Biochemist: The target is a VOC domain-containing protein from Hyphomicrobiales.

Target sequence: MTLGNHKDAYLTFVQVKERYEGLTYHRCGVGLNHLAFRVEGRDAVDALRAFCLESGIALLYDDRHPFANGGDSHYALYVEDPDRIKVEFVAA

Starting nanobody, numbered sequentially along the chain: QVQLQESGGGLVQAGGSLRLSCAASGSIFNILYMGWYRQAPGKEREFVAAIFPGGGIRYADSVKGRFTISRDNAKNTVYLQMNSLKPEDTAVYYCAVLQIGPDITLYWGQGTQVTVSS

Predicted starting complex, target first:
């Protein structure tokens, strides 16, 4: 599965191969820390948070939402997918 | 735009099975989430199951062990295999897709009726 930005970059998600199924991922180890997507405005972040709550998607740092990281102008939602990949949606 | 078409609903006796499909078409790109929801008469819409880009899957507790979500990426289609159906599973089932583009857009299908008779 692929996500892209229309021009220059895309992300590819690949099913783990059998010989590597015993390896674990942790975002605080060496490797990817998280993915971030810019969204249009604070209202979009709020709507996405409501949808994630309805969907049982794990929220991260929600006790400090919407300014969990990056200061009081960094309006963002942080979530975790089933493989514990951290995903950020930040208001532009 | 993304168009979602559900199919596979119908009337089934308790203990029976149905397989729902949701085919996505149109401008398919940057799909972060594909999921199933349901709404029974007089109740709020509730989450049923979802599949994420990396293949991760979530289920509502009420359907774990009975329902299985899967996808066919080549066809941009998500499936919901529903086994051991109960009358309380009676609802309109909706497909939802979250797309990241210039805006965040949540698309919903028209719904397919599932009726489980006792």

Structural biologist: All structures and binding effects here are model predictions, so experiments might show something different.

Biochemist: What happens in the first round, with the binder's Phe52 to Tyr and Pro53 to Arg in CDR2?

Structural biologist: The pair comes out behind in the prediction, so the starting design remains the current lead. Phe52 rests on the target's Ile57, Asp81 and Pro82, and Pro53 on its Met1 and Phe13. Both substitutions add polarity to largely hydrophobic contacts, but the variant cannot be placed reliably, leaving the cause open.

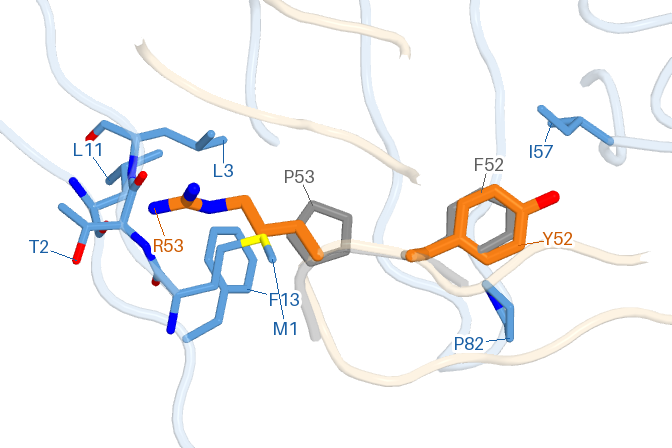
Phe52 to Tyr and Pro53 to Arg, overlaid on the earlier pose near target Met1, Phe13, Ile57 and Pro82, with old side chains gray, new ones orange and target residues blue. Only one of the repeated predictions is pictured each time, with dashes for its possible hydrogen bonds; the discussion ignores those that don't recur across predictions.

Biochemist: And Asn30 to Gly in CDR1, with Ile104 to Thr in CDR3?

Structural biologist: These are expected to enhance affinity, and both enter the current lead. Gly30 gives up a hydrogen bond to the target's Gly4 backbone. Where Ile104 leaned on target Val39, Thr104 packs against Phe89 and hydrogen-bonds to the Arg38 backbone, partly through its own main chain. The binder's Asp103 also gains a salt bridge to Arg38. Pairing with that strand may explain the gain, though neither substitution appears alone.

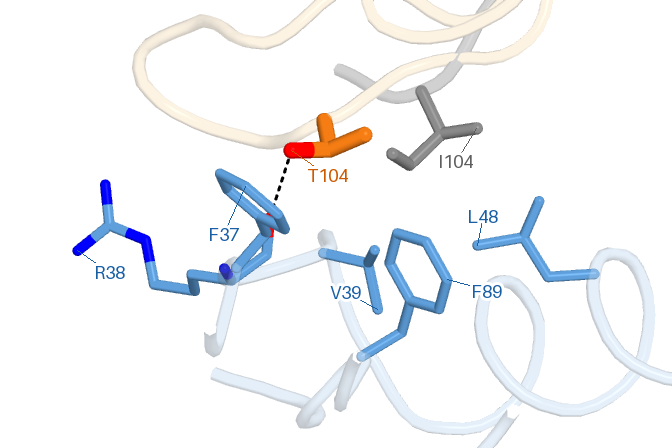
Ile104 to Thr beside target Arg38, Val39 and Phe89.

Biochemist: What about Gly30 to Lys, Ile100 to Pro, Asp103 to Leu and Thr104 to Gln?

Structural biologist: The set is predicted to be severely damaging and is dropped. No trustworthy pose emerges. Gly30 has little contact to lose, but the CDR3 substitutions may disrupt Ile100's packing on target Leu3 and Phe37, along with the bonds from positions 103 and 104 to Arg38.

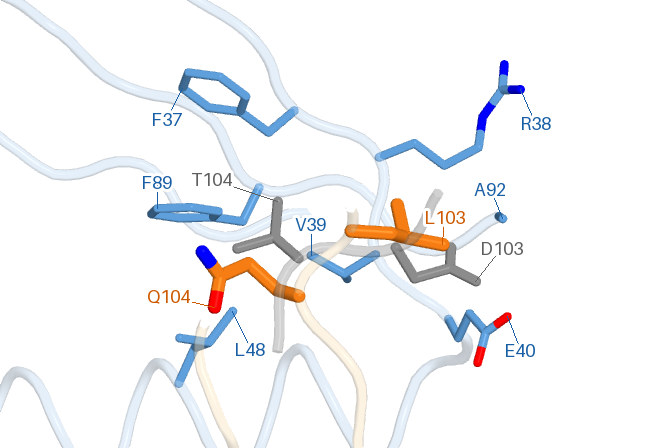
Thr104 to Gln and Asp103 to Leu near target Arg38, Val39, Glu40 and Phe89.

Biochemist: How does Phe52 to Tyr fare alone?

Structural biologist: It comes out far behind in the prediction, so Phe52 stays. That ring lies on target Ile57 and Pro82. Tyrosine adds only a hydroxyl, yet leaves the binding pose uncertain, so contacts cannot explain its cost in this background.

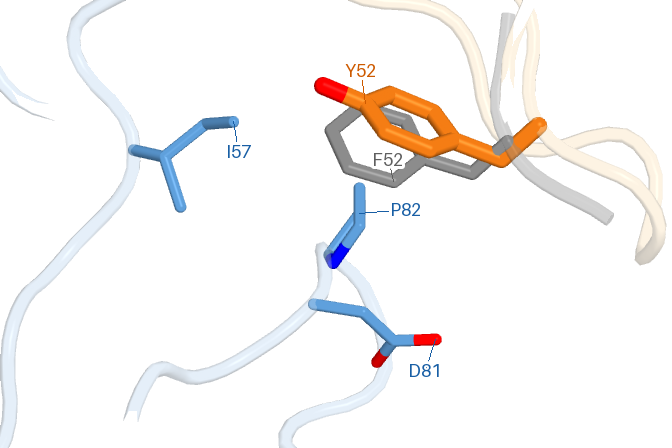
Phe52 to Tyr, overlaid on the earlier pose beside target Ile57, Asp81 and Pro82.

Biochemist: And Pro53 to Trp?

Structural biologist: That is predicted to be advantageous and joins the current lead. Proline touches target Met1, Leu3 and Phe13. Tryptophan instead reaches Val79, Glu80, Asp81, Ile85 and Val87 and hydrogen-bonds to the Ile85 backbone, while the binder's Gly54 backbone bonds to Asp81. The indole probably suits this site because it combines a broad nonpolar face with a hydrogen-bond donor.

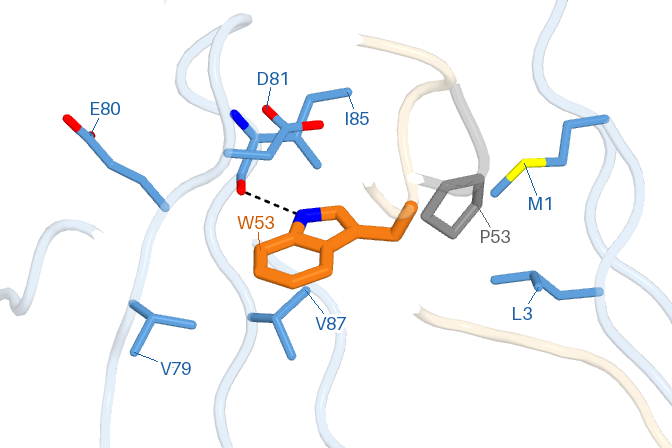
Pro53 to Trp among target Val79, Asp81, Ile85 and Val87.

Biochemist: What does Phe52 to Asn do?

Structural biologist: It is expected to reduce affinity, and we keep phenylalanine. Of the ring's target partners, Ile57, Asp81 and Pro82, asparagine retains only Asp81. The binder's Trp53 and Arg58 pick up the other two, but Arg58 loses its bond to the target's Gly56 backbone. A small amide seems a poor replacement for the aromatic surface.

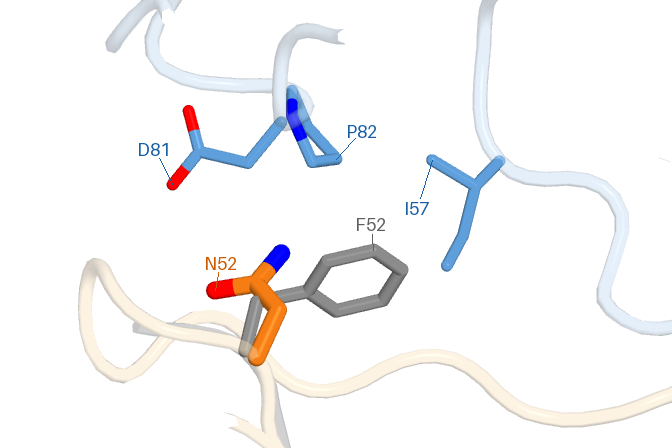
Phe52 to Asn near target Ile57, Asp81 and Pro82.

Biochemist: In CDR3, what about Leu98 to Ile with Asp103 to Pro?

Structural biologist: Together they come out ahead in the prediction and are carried forward. Ile98 keeps target Leu48 and Phe89 and adds the helix residue Phe51. Pro103 still touches Val39 and Glu40, forfeiting the Arg38 salt bridge but removing a negative charge beside Glu40. The binder's Pro102 loses a backbone bond to Arg38, while Thr104 gains packing on Phe37 and Val39. Better packing and less repulsion may both contribute.

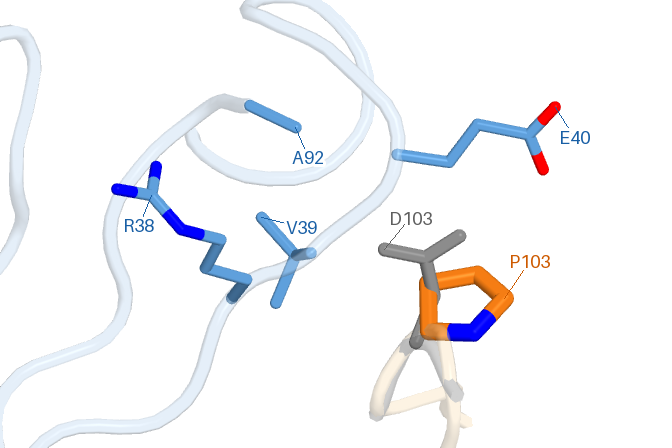
Asp103 to Pro beside target Arg38, Val39 and Glu40.

Biochemist: Back in CDR2, Gly54 to Tyr?

Structural biologist: The prediction puts it behind, so glycine stays. Tyrosine spreads over target Phe13, Asp81, Pro82, Asp83 and Ile85, but loses glycine's backbone bond to Asp81. The binder's Trp53 now bonds to Asp81 and gives up Ile85 and Glu80. The added bulk may be displacing a well-seated neighbor.

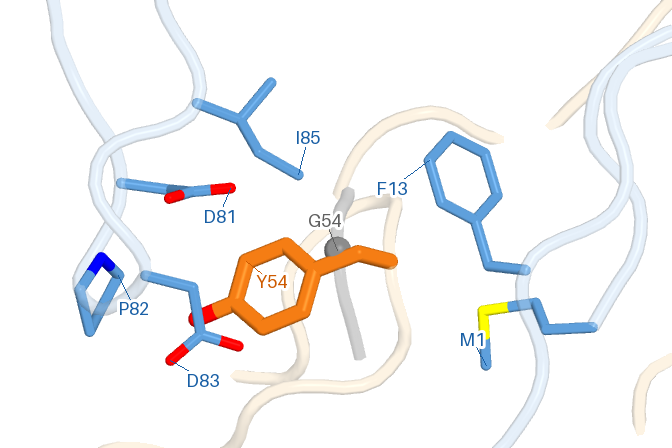
Gly54 to Tyr near target Phe13, Asp81, Pro82 and Ile85.

Biochemist: And the binder's Gly56 to Asn?

Structural biologist: It is predicted to be tolerated, with no real gain, and is not adopted. Glycine grazes target Pro82 and Asp83. Asparagine settles on Pro82, while the binder's Leu32 loses touch with target Leu3. This position looks peripheral.

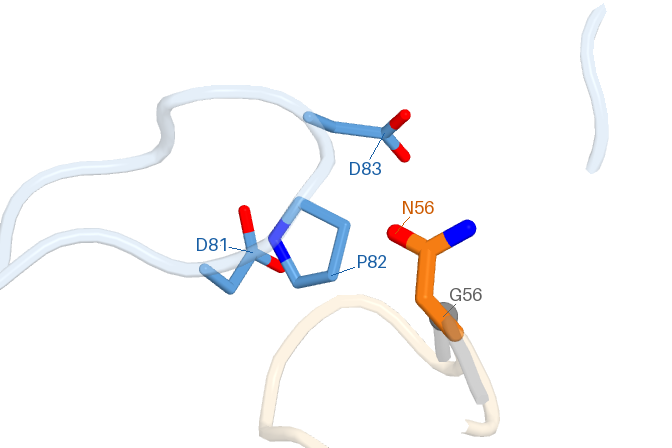
Binder Gly56 to Asn beside target Pro82 and Asp83.

Biochemist: What about Phe29 to Gln in CDR1 and Arg58 to Ser in CDR2?

Structural biologist: They come out about level in the prediction, leaving the current lead unchanged. Either residue at 29 only brushes target Gly4 and Asn5. Serine loses arginine's hydrogen bonds to the target backbone at Ser55 and Gly56, which suggests those bonds contribute little, perhaps because water makes a good alternative partner.

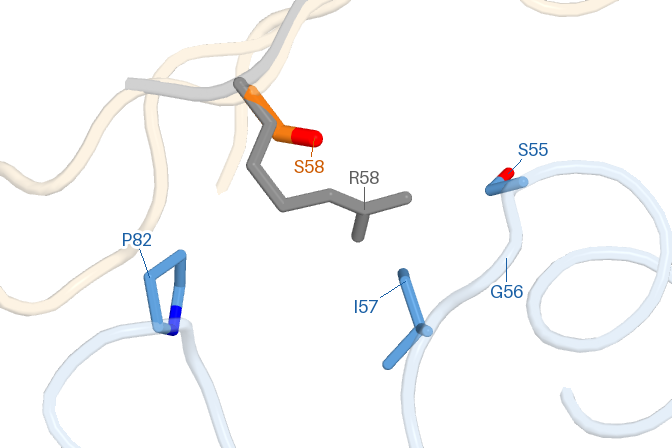
Arg58 to Ser near target Ser55 and Gly56.

Biochemist: How about Tyr33 to Trp in CDR1?

Structural biologist: Affinity is expected to fall, so tyrosine stays. Both rings pack against target Phe51 and Ile57, though with tryptophan the binder's Leu32 loses target Leu3. That contact also disappears harmlessly with Asn56, so the contacts don't really explain this result.

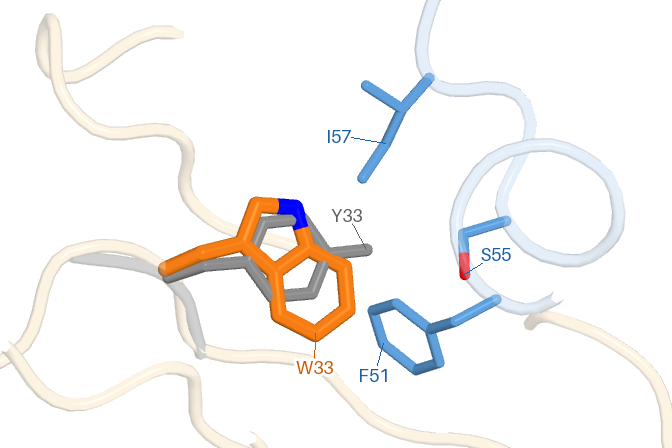
Tyr33 to Trp against target Phe51 and Ile57.

Biochemist: And Tyr33 to Asn, Phe52 to Leu, Arg58 to Lys and Ile98 to Val together?

Structural biologist: This combination falls far behind in the prediction and is discarded. The model finds no dependable placement. Tyr33, Phe52 and Ile98 jointly cover target Leu48, Phe51, Ile57, Pro82 and Phe89, so shrinking all three plausibly strips away too much packing. Individual effects, including that of Lys58, cannot be separated.

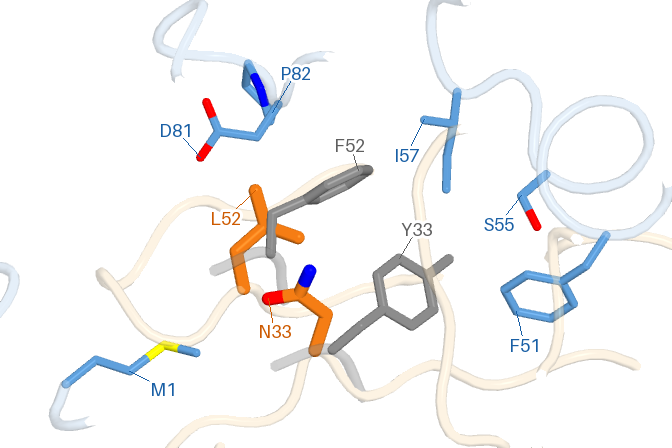
Phe52 to Leu and Tyr33 to Asn, overlaid on the earlier pose near target Phe51, Ile57 and Pro82.

Biochemist: What happens with Phe29 to Tyr, Gly30 to Leu, Trp53 to Tyr and Pro103 to Val?

Structural biologist: The group is predicted to be damaging, and none is kept. Tyr29 makes no lasting contact, Leu30 gains packing on target Leu3 and Gly4, and Val103 keeps Val39 but not Glu40. Tyr53 bonds to Asp81 and shifts to Leu3, Phe13 and Leu35, abandoning Val79, Ile85 and Val87. Vacating tryptophan's site is a plausible cause, although the binder's Ile98 also loses target Phe89.

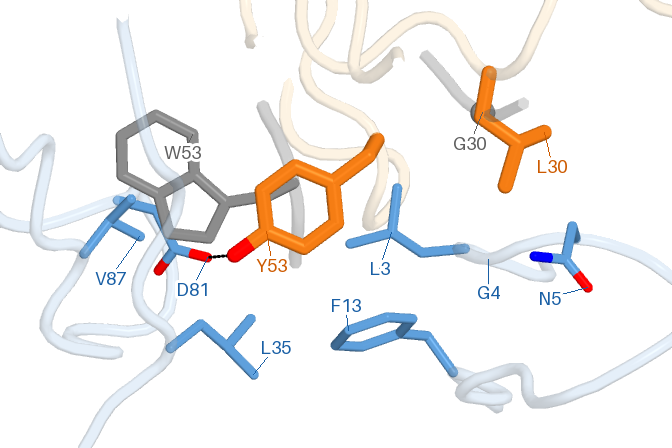
Trp53 to Tyr and Gly30 to Leu near target Leu3, Gly4, Phe13 and Asp81.

Biochemist: And Gly55 to His in CDR2, with Leu106 to Phe in CDR3?

Structural biologist: Both together are predicted to be tolerated, without improving on the current lead, which stays. Glycine skims target Met1, whereas histidine hydrogen-bonds to the backbone of Met1, Phe13 and Gln15. Phe106 adds target Ala47 to Leu48 and Phe51. However, the binder's Ile98 loses Leu48 and Pro103 loses Val39, so gains and losses may cancel.

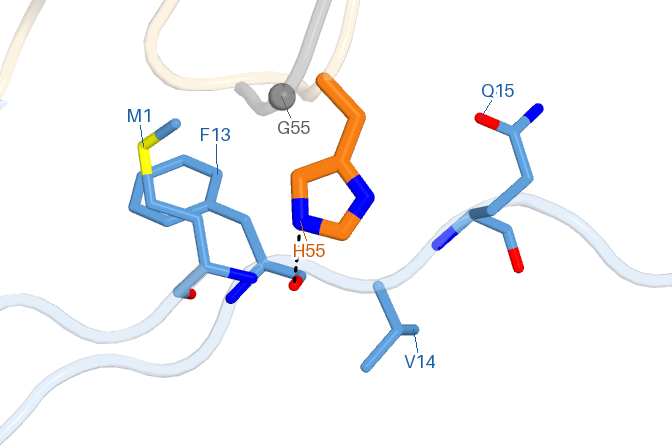
Gly55 to His beside target Met1, Phe13, Val14 and Gln15.

Biochemist: What about Phe29 to Gln, Ile31 to Trp, Phe52 to Tyr and Gly54 to Ala?

Structural biologist: The set is expected to enhance affinity and becomes the current lead. Positions 29 and 31 still only skirt the target's N-terminal residues. Tyr52 keeps target Ile57, Asp81 and Pro82, and Ala54 trades the Asp81 backbone bond for packing on Phe13. That methyl may fill a small gap, but no substitution can take the credit alone. Tyr52 fared badly beside Pro53 and now sits beside Trp53, so its effect apparently depends on context.

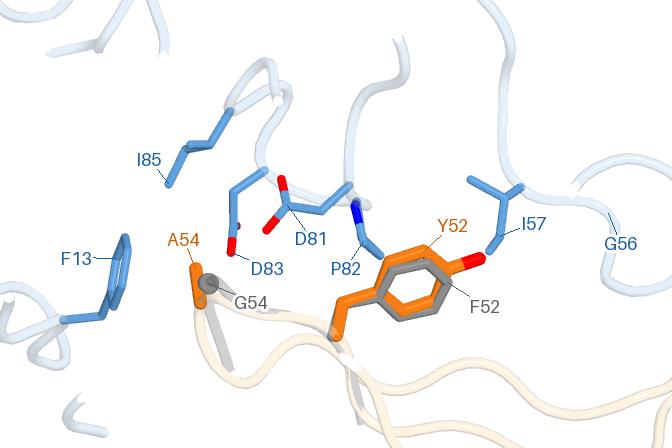
Phe52 to Tyr and Gly54 to Ala near target Phe13, Ile57, Asp81 and Pro82.

Biochemist: And Ala54 to Met with Ile100 to His?

Structural biologist: They are expected to reduce affinity sharply and are not retained. Met54 extends beyond target Phe13 to Asp81 and Ile85, regaining the backbone bond to Asp81. His100 keeps target Leu3 and Phe37 and bonds to the Gly4 backbone, while the binder's Ile98 loses Phe89. Added contacts evidently guarantee nothing. Crowding at 54 or a polar ring on hydrophobic residues could be responsible.

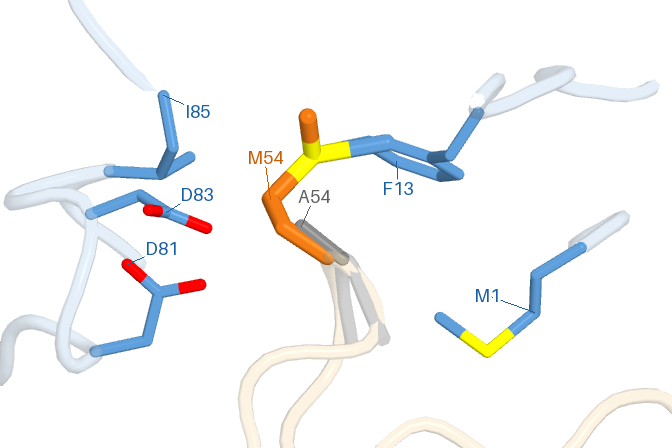
Ala54 to Met near target Phe13, Asp81 and Ile85.

Biochemist: Which design is best overall?

Structural biologist: The one from round fifteen, which has a confidently modelled interface and comes out far ahead of the start in the prediction. Its substituted residues are Gln29, Gly30, Trp31, Tyr52, Trp53, Ala54, Ile98, Pro103 and Thr104.

Its sequence: QVQLQESGGGLVQAGGSLRLSCAASGSIQGWLYMGWYRQAPGKEREFVAAIYWAGGIRYADSVKGRFTISRDNAKNTVYLQMNSLKPEDTAVYYCAVIQIGPPTTLYWGQGTQVTVSS

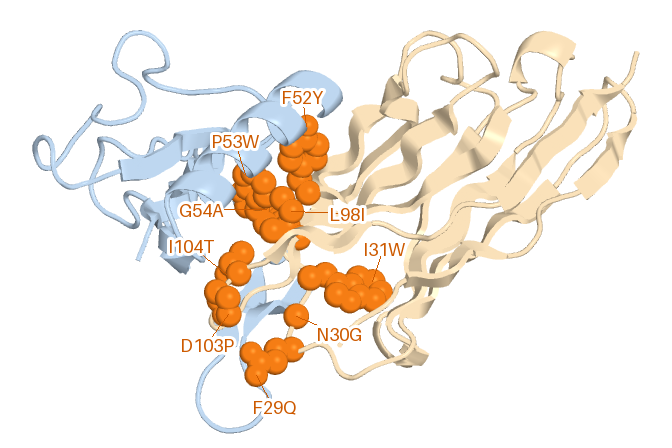
The final complex, with the target pale blue, the binder pale orange and side chains differing from the start as orange spheres.

Biochemist: So what does this target want from a binder?

Structural biologist: The predictions favor broad hydrophobic packing with a few hydrogen bonds to the target backbone. In CDR2, they favor Trp53 against target Val79, Ile85 and Val87, flanked by an aromatic at 52 and a small residue at 54. In CDR3, the favored designs have isoleucines at 98 and 100 covering target Leu48, Phe51, Phe89, Leu3 and Phe37, an uncharged proline at 103 near Glu40, and Thr104 pairing with the Arg38 backbone.

The binder's Tyr33 and framework Tyr37 and Trp108 also cover target Phe51, and its Arg45 forms a salt bridge with Glu54, though those framework residues are never varied. Binder positions 29, 55, 56 and 58 appear more forgiving. The predictions argue against bulk at 54, replacing Tyr33, shrinking the central aromatics, and adding contacts at the expense of existing hydrophobic packing.